A nanobody against an XRE-family regulator from Phyllobacterium

We start with a nanobody of 121 residues, modelled against a transcriptional regulator with an XRE-family helix-turn-helix domain from Phyllobacterium. It sits across helices and loops of the target, using all three of its CDR loops and a little of its framework. Everything we say here about structures and binding comes from computed predictions, and none of it has been measured.

Here is the target: MFAPYQLIRAARVALDLRQDELSERAGVSTRAVRQIENGYPVARSTMEQVQGALEEMGVTFVRGGKGYGPGMRLPTSIVARQKFNPC

And here is the starting binder: QVQLVESGGGLVQAGGSLRLSCAASGFTSSDLFFHWYRQAPGKEREWVAAIYLKSGRTHYADSVKGRFTISRDNAKNTVYLQMNSLKPEDTAVYYCNVKEFHRGRPPYDYWGQGTQVTVSA

Co-folded model of the target and the binder:
Amino acid sequence: MFAPYQLIRAARVALDLRQDELSERAGVSTRAVRQIENGYPVARSTMEQVQGALEEMGVTFVRGGKGYGPGMRLPTSIVARQKFNPC
Amino acid sequence: QVQLVESGGGLVQAGGSLRLSCAASGFTSSDLFFHWYRQAPGKEREWVAAIYLKSGRTHYADSVKGRFTISRDNAKNTVYLQMNSLKPEDTAVYYCNVKEFHRGRPPYDYWGQGTQVTVSA
């Protein structure tokens, strides 16, 4: 199932990827990545390639359910990086 | 073990040329995306150019298109930035960055120490 375009953009940013990096990994044009992330229609195969590249890098897209919308999980290596300044 | 060694910076007059090099070693993957970034005093770090080693495709910021050329050595993990028609606005510390891609995890970022480029009027 395909993730919403907002989550495709969020996943790319969360992985600290440029659009050209994602496009190279997915095997699509950078224009195609921009079109997806702005909600423009693309071929099904293009969306499969872009979402597949993000999943290969460890992102899991989650369907919406009762009481909540669609979401995603990031690879575990990212979670350990949050820090806060003491007041 | 991972090493990025930048070289080729210096002082040059406006209209001149410089060639920067980034030699990379110690990577466990050949799936590497090289970038050049620059940072002028008091400004944020700015992306300049990139080359994906697997495809050889290049990407440029609008501010450098037609003046800068990123290339690679076919035999090794070394990337060059040929900078022509230099302007005082190009004055910055230039950093090499490599994204190393791996299956099942986010890419790792590696940064060089930077090389100073100064373009005098």
């Amino acid at each position: 199932m395909f993730a919403p375009y907002q989550l495709i953009r969020a996943a790319r940013v969360a992985l600290d990827l440029r659009q050209d990096e994602l496009s190279e990994r997915a095997g699509v044009s950078t224009r195609a990545v921009r079109q997806i992330e702005n909600g423009y229609p693309v071929a099904r195969s293009t969306m499969e390639q872009v979402q597949g590249a993000l999943e290969e890098m460890g992102v899991t897209f989650v369907r919406g359910g009762k009481g909540y919308g669609p979401g995603m999980r990031l690879p575990t290596s990212i979670v350990a990086r949050q820090k806060f300044n003491p007041c | 073990q991972v090493q990025l060694v930048e070289s080729g910076g210096g002082l040059v007059q406006a209209g001149g040329s410089l060639r920067l090099s980034c030699a990379a070693s110690g990577f466990t993957s050949s799936d590497l995306f090289f970038h050049w970034y620059r940072q002028a005093p008091g400004k944020e770090r700015e992306w300049v150019a990139a080359i994906y080693l697997k495809s050889g495709r290049t990407h440029y910021a609008d501010s450098v298109k037609g003046r800068f050329t990123i290339s690679r050595d076919n035999a090794k993990n070394t990337v060059y930035l040929q900078m022509n028609s230099l302007k005082p606005e190009d004055t910055a510390v230039y950093y090499c960055n490599v994204k190393e891609f791996h299956r099942g995890r986010p890419p790792y970022d590696y940064w060089g120490q930077g090389t100073q480029v100064t373009v005098s009027a």

We number straight along each chain, without an antibody numbering scheme. The binder's Phe33 lies against an acidic stretch of the target, made of Asp20, Glu21 and Glu24. Binder residues His35 and Lys99 engage Glu21, while Tyr52, Ser55, Arg57 and His59 gather around Glu24. On the flanks, binder Asp31 pairs with target Arg25, and framework Trp47 rests on target Arg18. CDR3 also covers the target's hydrophobic Leu15, Leu17, Met57, Pro75 and Ile78, and hydrogen-bonds to its backbone at Glu56 and Met57.

Each mutant is made from, and compared with, the best design so far, which we'll call the parent sequence.

Carrying p.Ser29Phe in CDR1 and p.Lys99Asp in CDR3, our first mutant is predicted to bind far less well than the parent sequence. Ser29 has no stable contact, but Lys99 forms a salt bridge with target Glu21 and a hydrogen bond to the backbone of target Asp16. The mutant cannot be placed reliably. An acid facing acids is the likely trouble, though we can't separate the swaps.

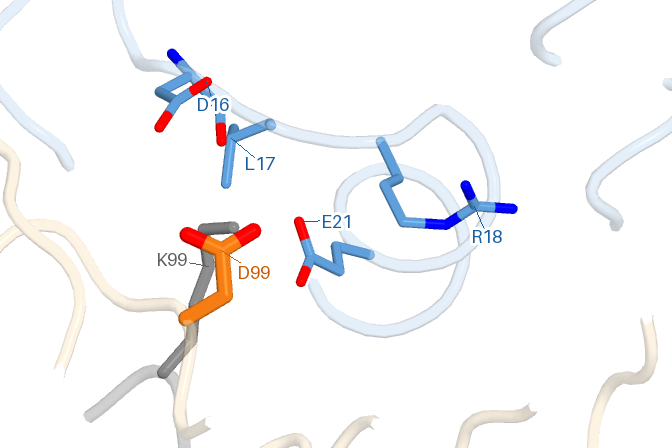
Here is p.Lys99Asp, laid onto the parent's pose near target Asp16, Leu17, Arg18 and Glu21, with the old side chain gray, the new one orange and the target's residues blue. The close-ups each come from a single predicted structure, whose polar contacts are dashed; the text goes by what most predictions agree on, which may be fewer bonds.

Here's the takeaway for p.Phe101Trp in CDR3: predicted binding deteriorates. Phenylalanine nestles against target Leu17, Arg25 and Met57, whereas tryptophan yields no trustworthy arrangement of the complex. Both are aromatic, so perhaps the larger ring system is too much for this space.

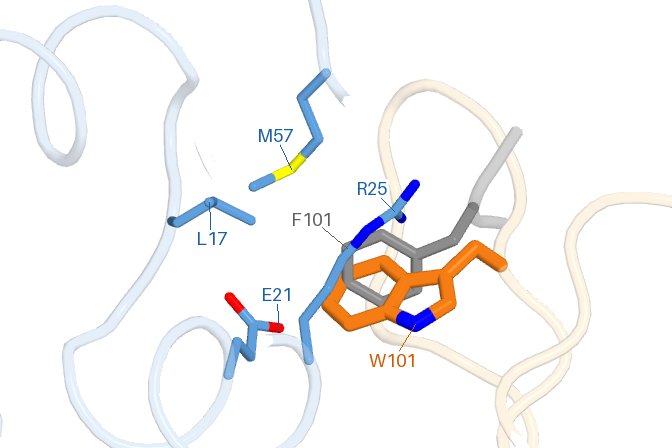
We see p.Phe101Trp among target Leu17, Glu21, Arg25 and Met57.

A note on p.Tyr52Arg in CDR2: it weakens the modelled affinity. The tyrosine lies against target Glu24, and with arginine the binder's position becomes uncertain. You might expect a positive charge to suit a glutamate, but binder Arg57 already pairs with that one, and a ring may serve better than another arginine.

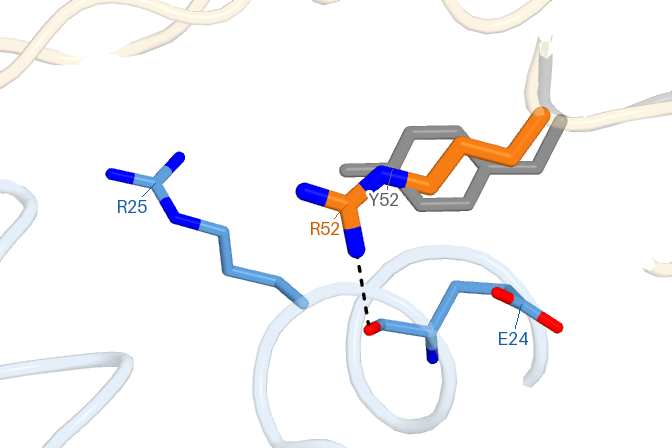
This is p.Tyr52Arg beside target Glu24 and Arg25.

For the binder in its computed complex, p.Phe33His in CDR1 is a strongly affinity-reducing change. Phe33 spans target Asp20, Glu21 and Glu24, and the histidine mutant finds no convincing fit. Even acidic side chains have carbon stems, and a smaller, more polar ring probably covers them less well.

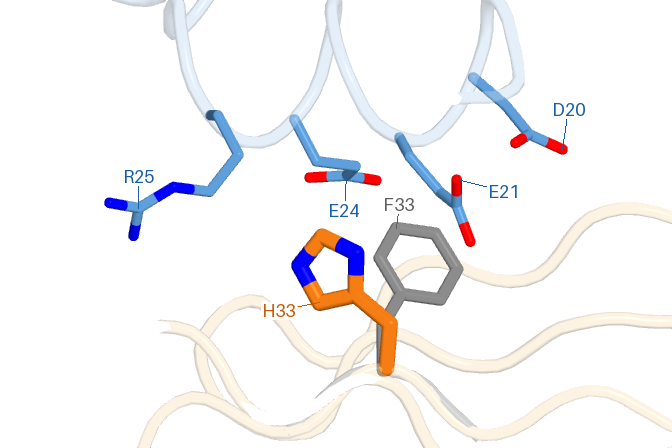
The p.Phe33His swap is overlaid on the parent's pose, with target Asp20, Glu21, Glu24 and Arg25.

With p.Gly104Phe in CDR3, the binder is about unchanged in predicted binding. The main-chain hydrogen bond to target Glu56 survives, and the new ring leans on that same residue without evident benefit. So there seems to be room for a side chain, but the parent sequence keeps its glycine.

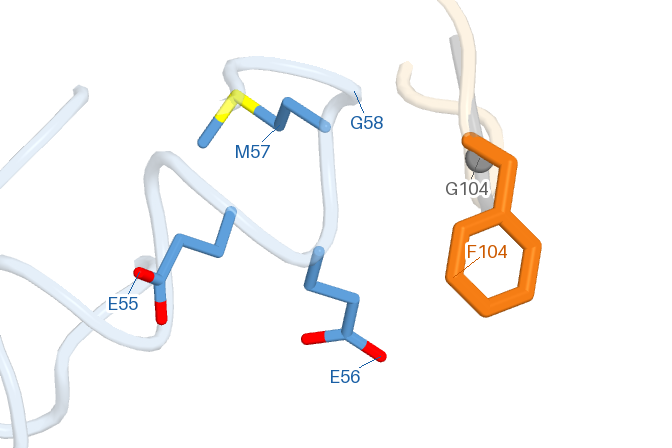
Here p.Gly104Phe appears with target Glu55, Glu56, Met57 and Gly58.

The takeaway for p.Lys99Leu is that modelled binding deteriorates sharply. Leucine can replace neither the salt bridge to target Glu21 nor the hydrogen bond to the Asp16 backbone, and no dependable complex emerges. Since this swap adds no negative charge, it suggests that losing the positive, hydrogen-bonding tip is damaging in itself.

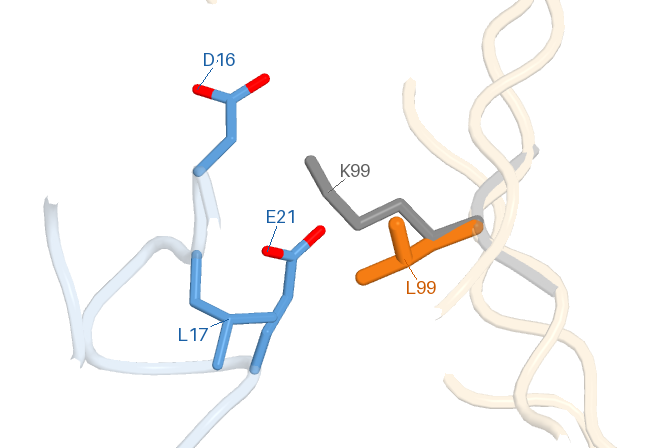
We see p.Lys99Leu, set onto the parent's pose, with target Asp16, Leu17 and Glu21.

Now p.Lys99Arg together with p.Arg105Ser, both in CDR3: the pair improves predicted affinity. Arg99 keeps the lysine's contacts and adds a salt bridge to target Asp16, plausibly because its broad guanidinium group can reach between the acids. A close approach of like charges, binder Asp109 to target Asp16, also disappears. Ser105 holds target Met57 backbone to backbone, just as the arginine did. The contacts point toward position 99, but the credit belongs to the pair, and both swaps enter the parent sequence.

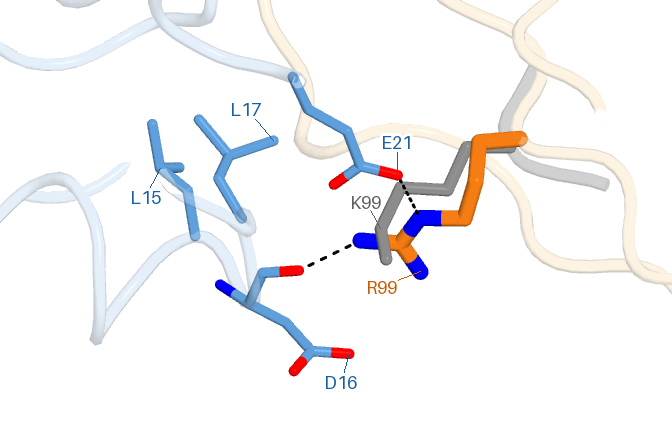
This view shows p.Lys99Arg with target Leu15, Asp16, Leu17 and Glu21.

In the modelled complex, combining p.Ser105Asp and p.Pro106His greatly reduces affinity. Each new residue hydrogen-bonds to target Ser77, and the backbone link to Met57 remains. But where proline touches target Leu15, Pro75 and Ile78, histidine retains only Ile78. The new polar bonds may be poor compensation for that packing, or the added charge may be unwelcome; this mutant can't tell us which.

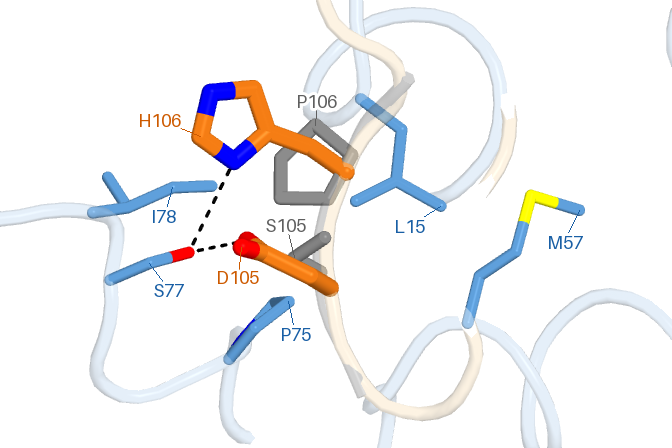
Here are p.Ser105Asp and p.Pro106His with target Leu15, Met57, Pro75, Ser77 and Ile78.

Carrying p.Arg99Asp, the binder is expected to be severely impaired in binding. A side chain that bridges target Asp16 and Glu21 gives way to one that should repel them, and we get no reliable placement. Taken with lysine and leucine, this argues that position 99 needs a positive charge.

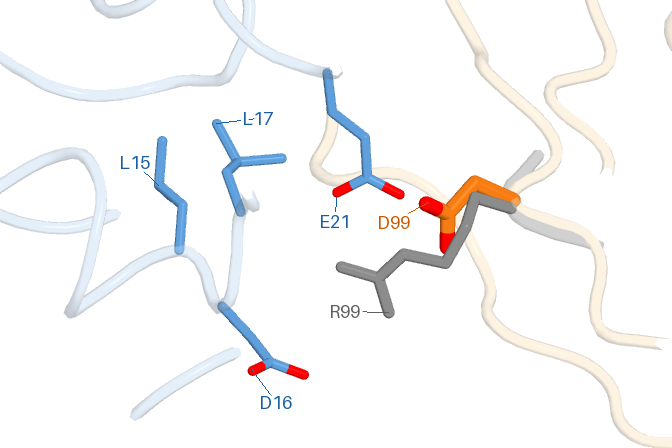
The p.Arg99Asp swap is superimposed on the parent's pose, beside target Leu15, Asp16, Leu17 and Glu21.

For p.Gly104Val, the message is that computed binding falls steeply. Glycine bonds through its backbone to target Glu56, while the valine mutant has no well-defined pose. Size alone won't explain it, since phenylalanine is tolerated. Valine branches right beside the backbone, at the beta carbon, and that may work against the shape this loop needs.

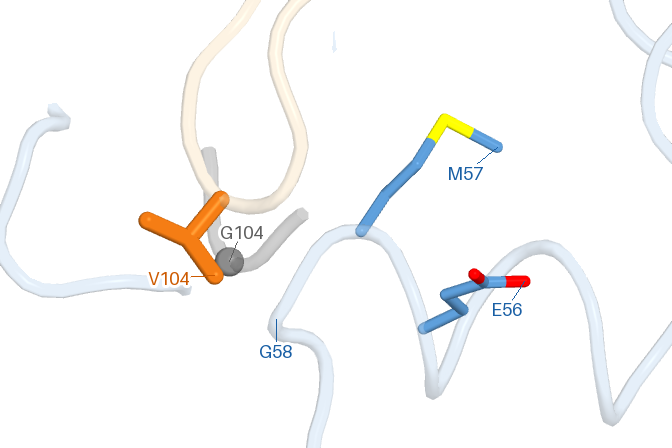
We see p.Gly104Val next to target Glu56, Met57 and Gly58.

A word on p.Pro106Ala: it leaves predicted affinity about as it is. Alanine still touches target Leu15, gives up Pro75 and Ile78, and makes a backbone hydrogen bond to Ser77. Elsewhere, binder Tyr52 gains a hydrogen bond to target Arg25. The gains and losses may cancel, so the proline ring looks dispensable, although it stays in the parent sequence.

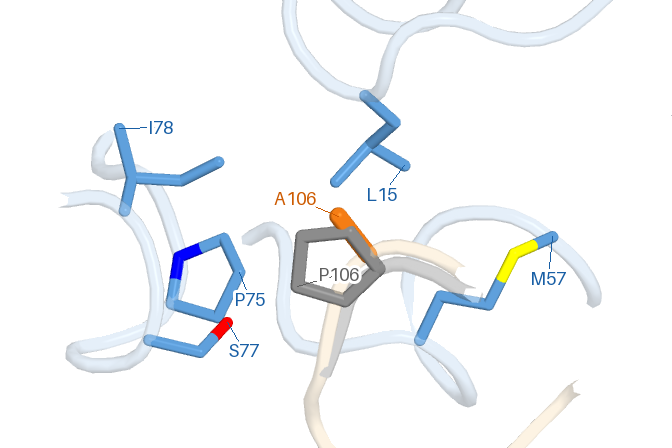
This is p.Pro106Ala with target Leu15, Met57, Pro75, Ser77 and Ile78.

Within the complex, p.Asp31Gln in CDR1 is predicted to be a heavily affinity-reducing swap. The salt bridge to target Arg25 becomes a neutral side chain's hydrogen bond. Further off, binder Phe33 loses touch with target Asp20, binder Arg99 loses its salt bridge to Asp16, and binder Phe101 loses a contact it makes with Glu21 in the parent sequence. That suggests this charge pair helps seat the wider interface.

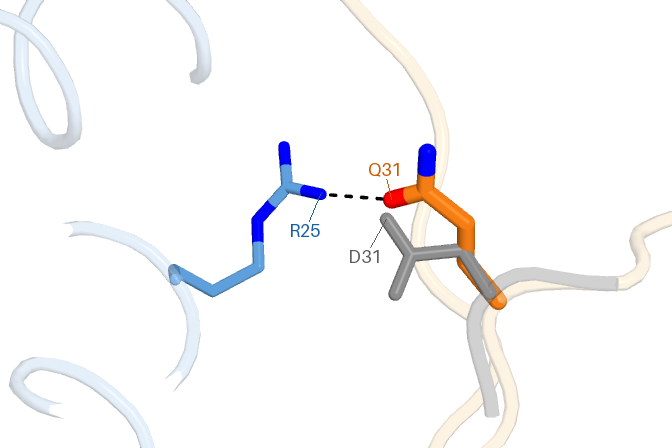
Here p.Asp31Gln is drawn with target Arg25.

With p.Phe33Asn in CDR1 and p.His59Phe in CDR2, the binder is greatly impaired in modelled binding. In the parent sequence, Phe33 covers the acidic stretch, while His59 rests on target Asp20 and hydrogen-bonds to Glu24. The swaps remove the ring from one position and the hydrogen-bonding group from the other, and the pose is left unresolved. Either could be responsible, though we have already seen that position 33 is sensitive.

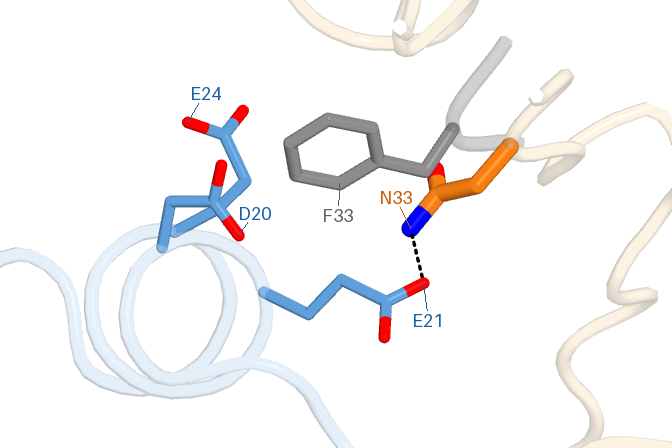
This view shows p.Phe33Asn with target Asp20, Glu21 and Glu24.

Here's the takeaway for p.Lys54Pro in CDR2: predicted binding improves. The lysine holds a positive charge close to target Arg25. Proline makes no lasting contact of its own, but nearby binder Tyr52 gains a hydrogen bond to that arginine. Relief of repulsion is a reasonable reading, and a stiffer loop might help too. Pro54 joins the parent sequence.

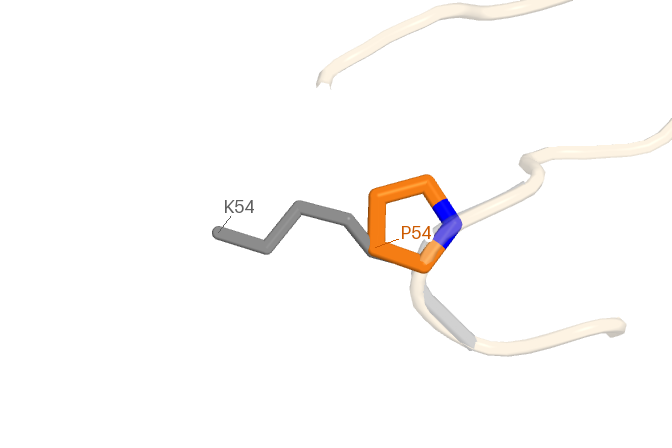
We see p.Lys54Pro, with no target residue near enough to draw.

Turning to p.Asp109Ser in CDR3, we find that it improves computed affinity. Neither side chain has a persistent contact with the target, so the contacts don't explain this result. Shedding a negative charge might help against an acidic patch, but the close approach to target Asp16 is already gone in the parent sequence, so that remains a guess. We carry Ser109 forward.

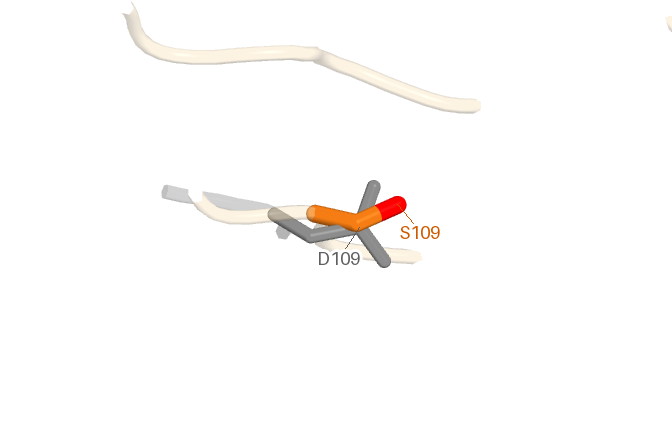
Here is p.Asp109Ser, with no target residue within drawing range.

For the modelled complex, p.Gly104Thr with p.Pro106Ser brings a large reduction in affinity. The original residues supply the backbone bond to target Glu56 and the packing against Leu15, Pro75 and Ile78; the mutant can't be positioned with any certainty. Threonine is beta-branched like valine, which fits our reading of position 104, but a polar serine at 106 may share the blame.

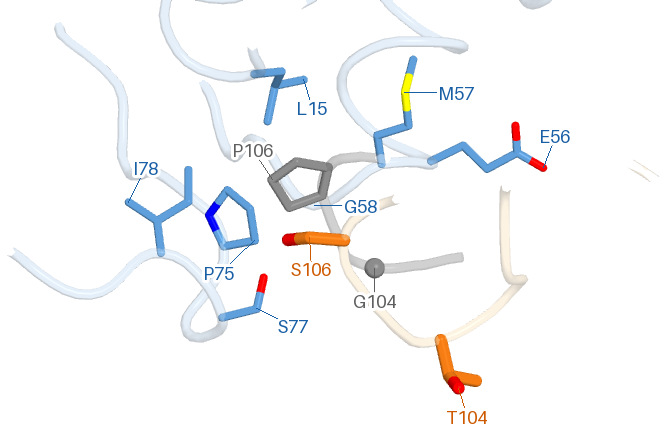
The swaps p.Gly104Thr and p.Pro106Ser are laid onto the parent's pose, with target Leu15, Glu56, Met57, Gly58, Pro75, Ser77 and Ile78.

Carrying p.Phe33Tyr in CDR1 and p.Arg103Lys in CDR3, the binder is predicted to bind less well than the parent sequence. Tyr33 preserves the ring's packing and adds hydrogen bonding to the side chain and backbone of target Asp20. However, Lys103 only grazes target Glu56, where arginine both packs and forms a salt bridge, and binder His59 no longer lies against target Glu24. The losses seem to outweigh the gains, although we can't judge either swap alone.

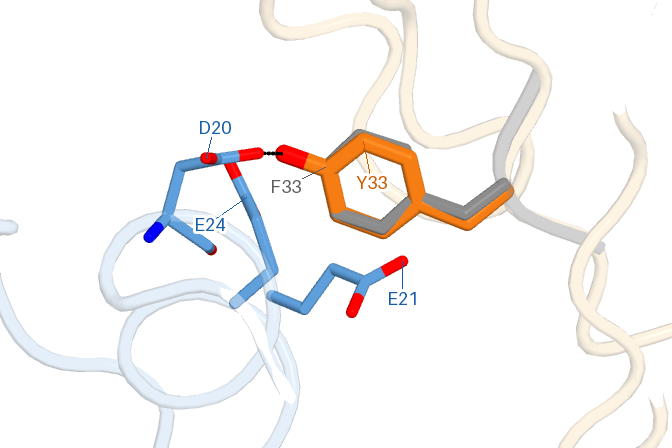
This is p.Phe33Tyr with target Asp20, Glu21 and Glu24.

The best design overall therefore carries p.Lys54Pro, p.Lys99Arg, p.Arg105Ser and p.Asp109Ser. It is predicted to bind far better than the starting design, and its interface is modelled with confidence.

Here is its sequence: QVQLVESGGGLVQAGGSLRLSCAASGFTSSDLFFHWYRQAPGKEREWVAAIYLPSGRTHYADSVKGRFTISRDNAKNTVYLQMNSLKPEDTAVYYCNVREFHRGSPPYSYWGQGTQVTVSA

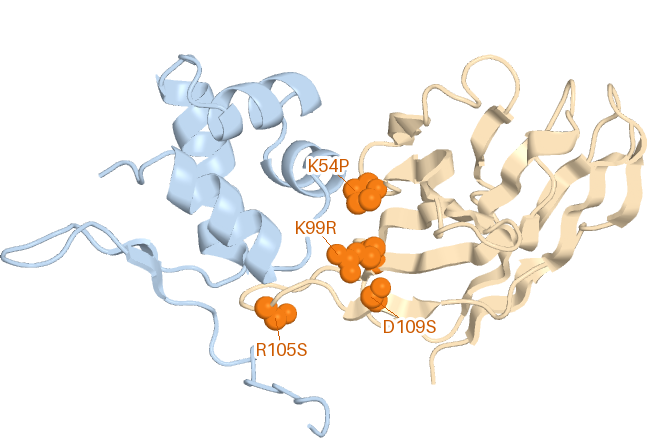
The whole final complex is shown with the target pale blue, the binder pale orange and the side chains that differ from the start as orange spheres.

So what does this target want from a binder? The predictions favor charges matched locally: a long, positive side chain at binder position 99 for target Asp16 and Glu21, and aspartate at 31 for target Arg25. Arginine at 103 probably suits Glu56, though it is changed only alongside another swap. They also favor particular rings, with phenylalanine at 33 across the acidic helix, phenylalanine at 101 against Leu17 and Met57, and tyrosine at 52 beside Glu24 and Arg25. Binder His35, Trp47, Ser55, Arg57, His59 and Pro107 complete the interface, but none is tested on its own.

In CDR3, the predictions favor a loop that keeps the backbone bonds from 104 and 105, with glycine or phenylalanine at 104 and a compact nonpolar residue, proline or alanine, at 106. At the margins they prefer uncharged proline at 54 and serine at 109. They count against an acid or leucine at 99, beta-branching at 104, a smaller polar residue at 33, a bulkier ring at 101, and positive charge near the target's Arg25. And in these models, new hydrogen bonds are no assurance of stronger binding when a salt bridge or good packing is given up along the way.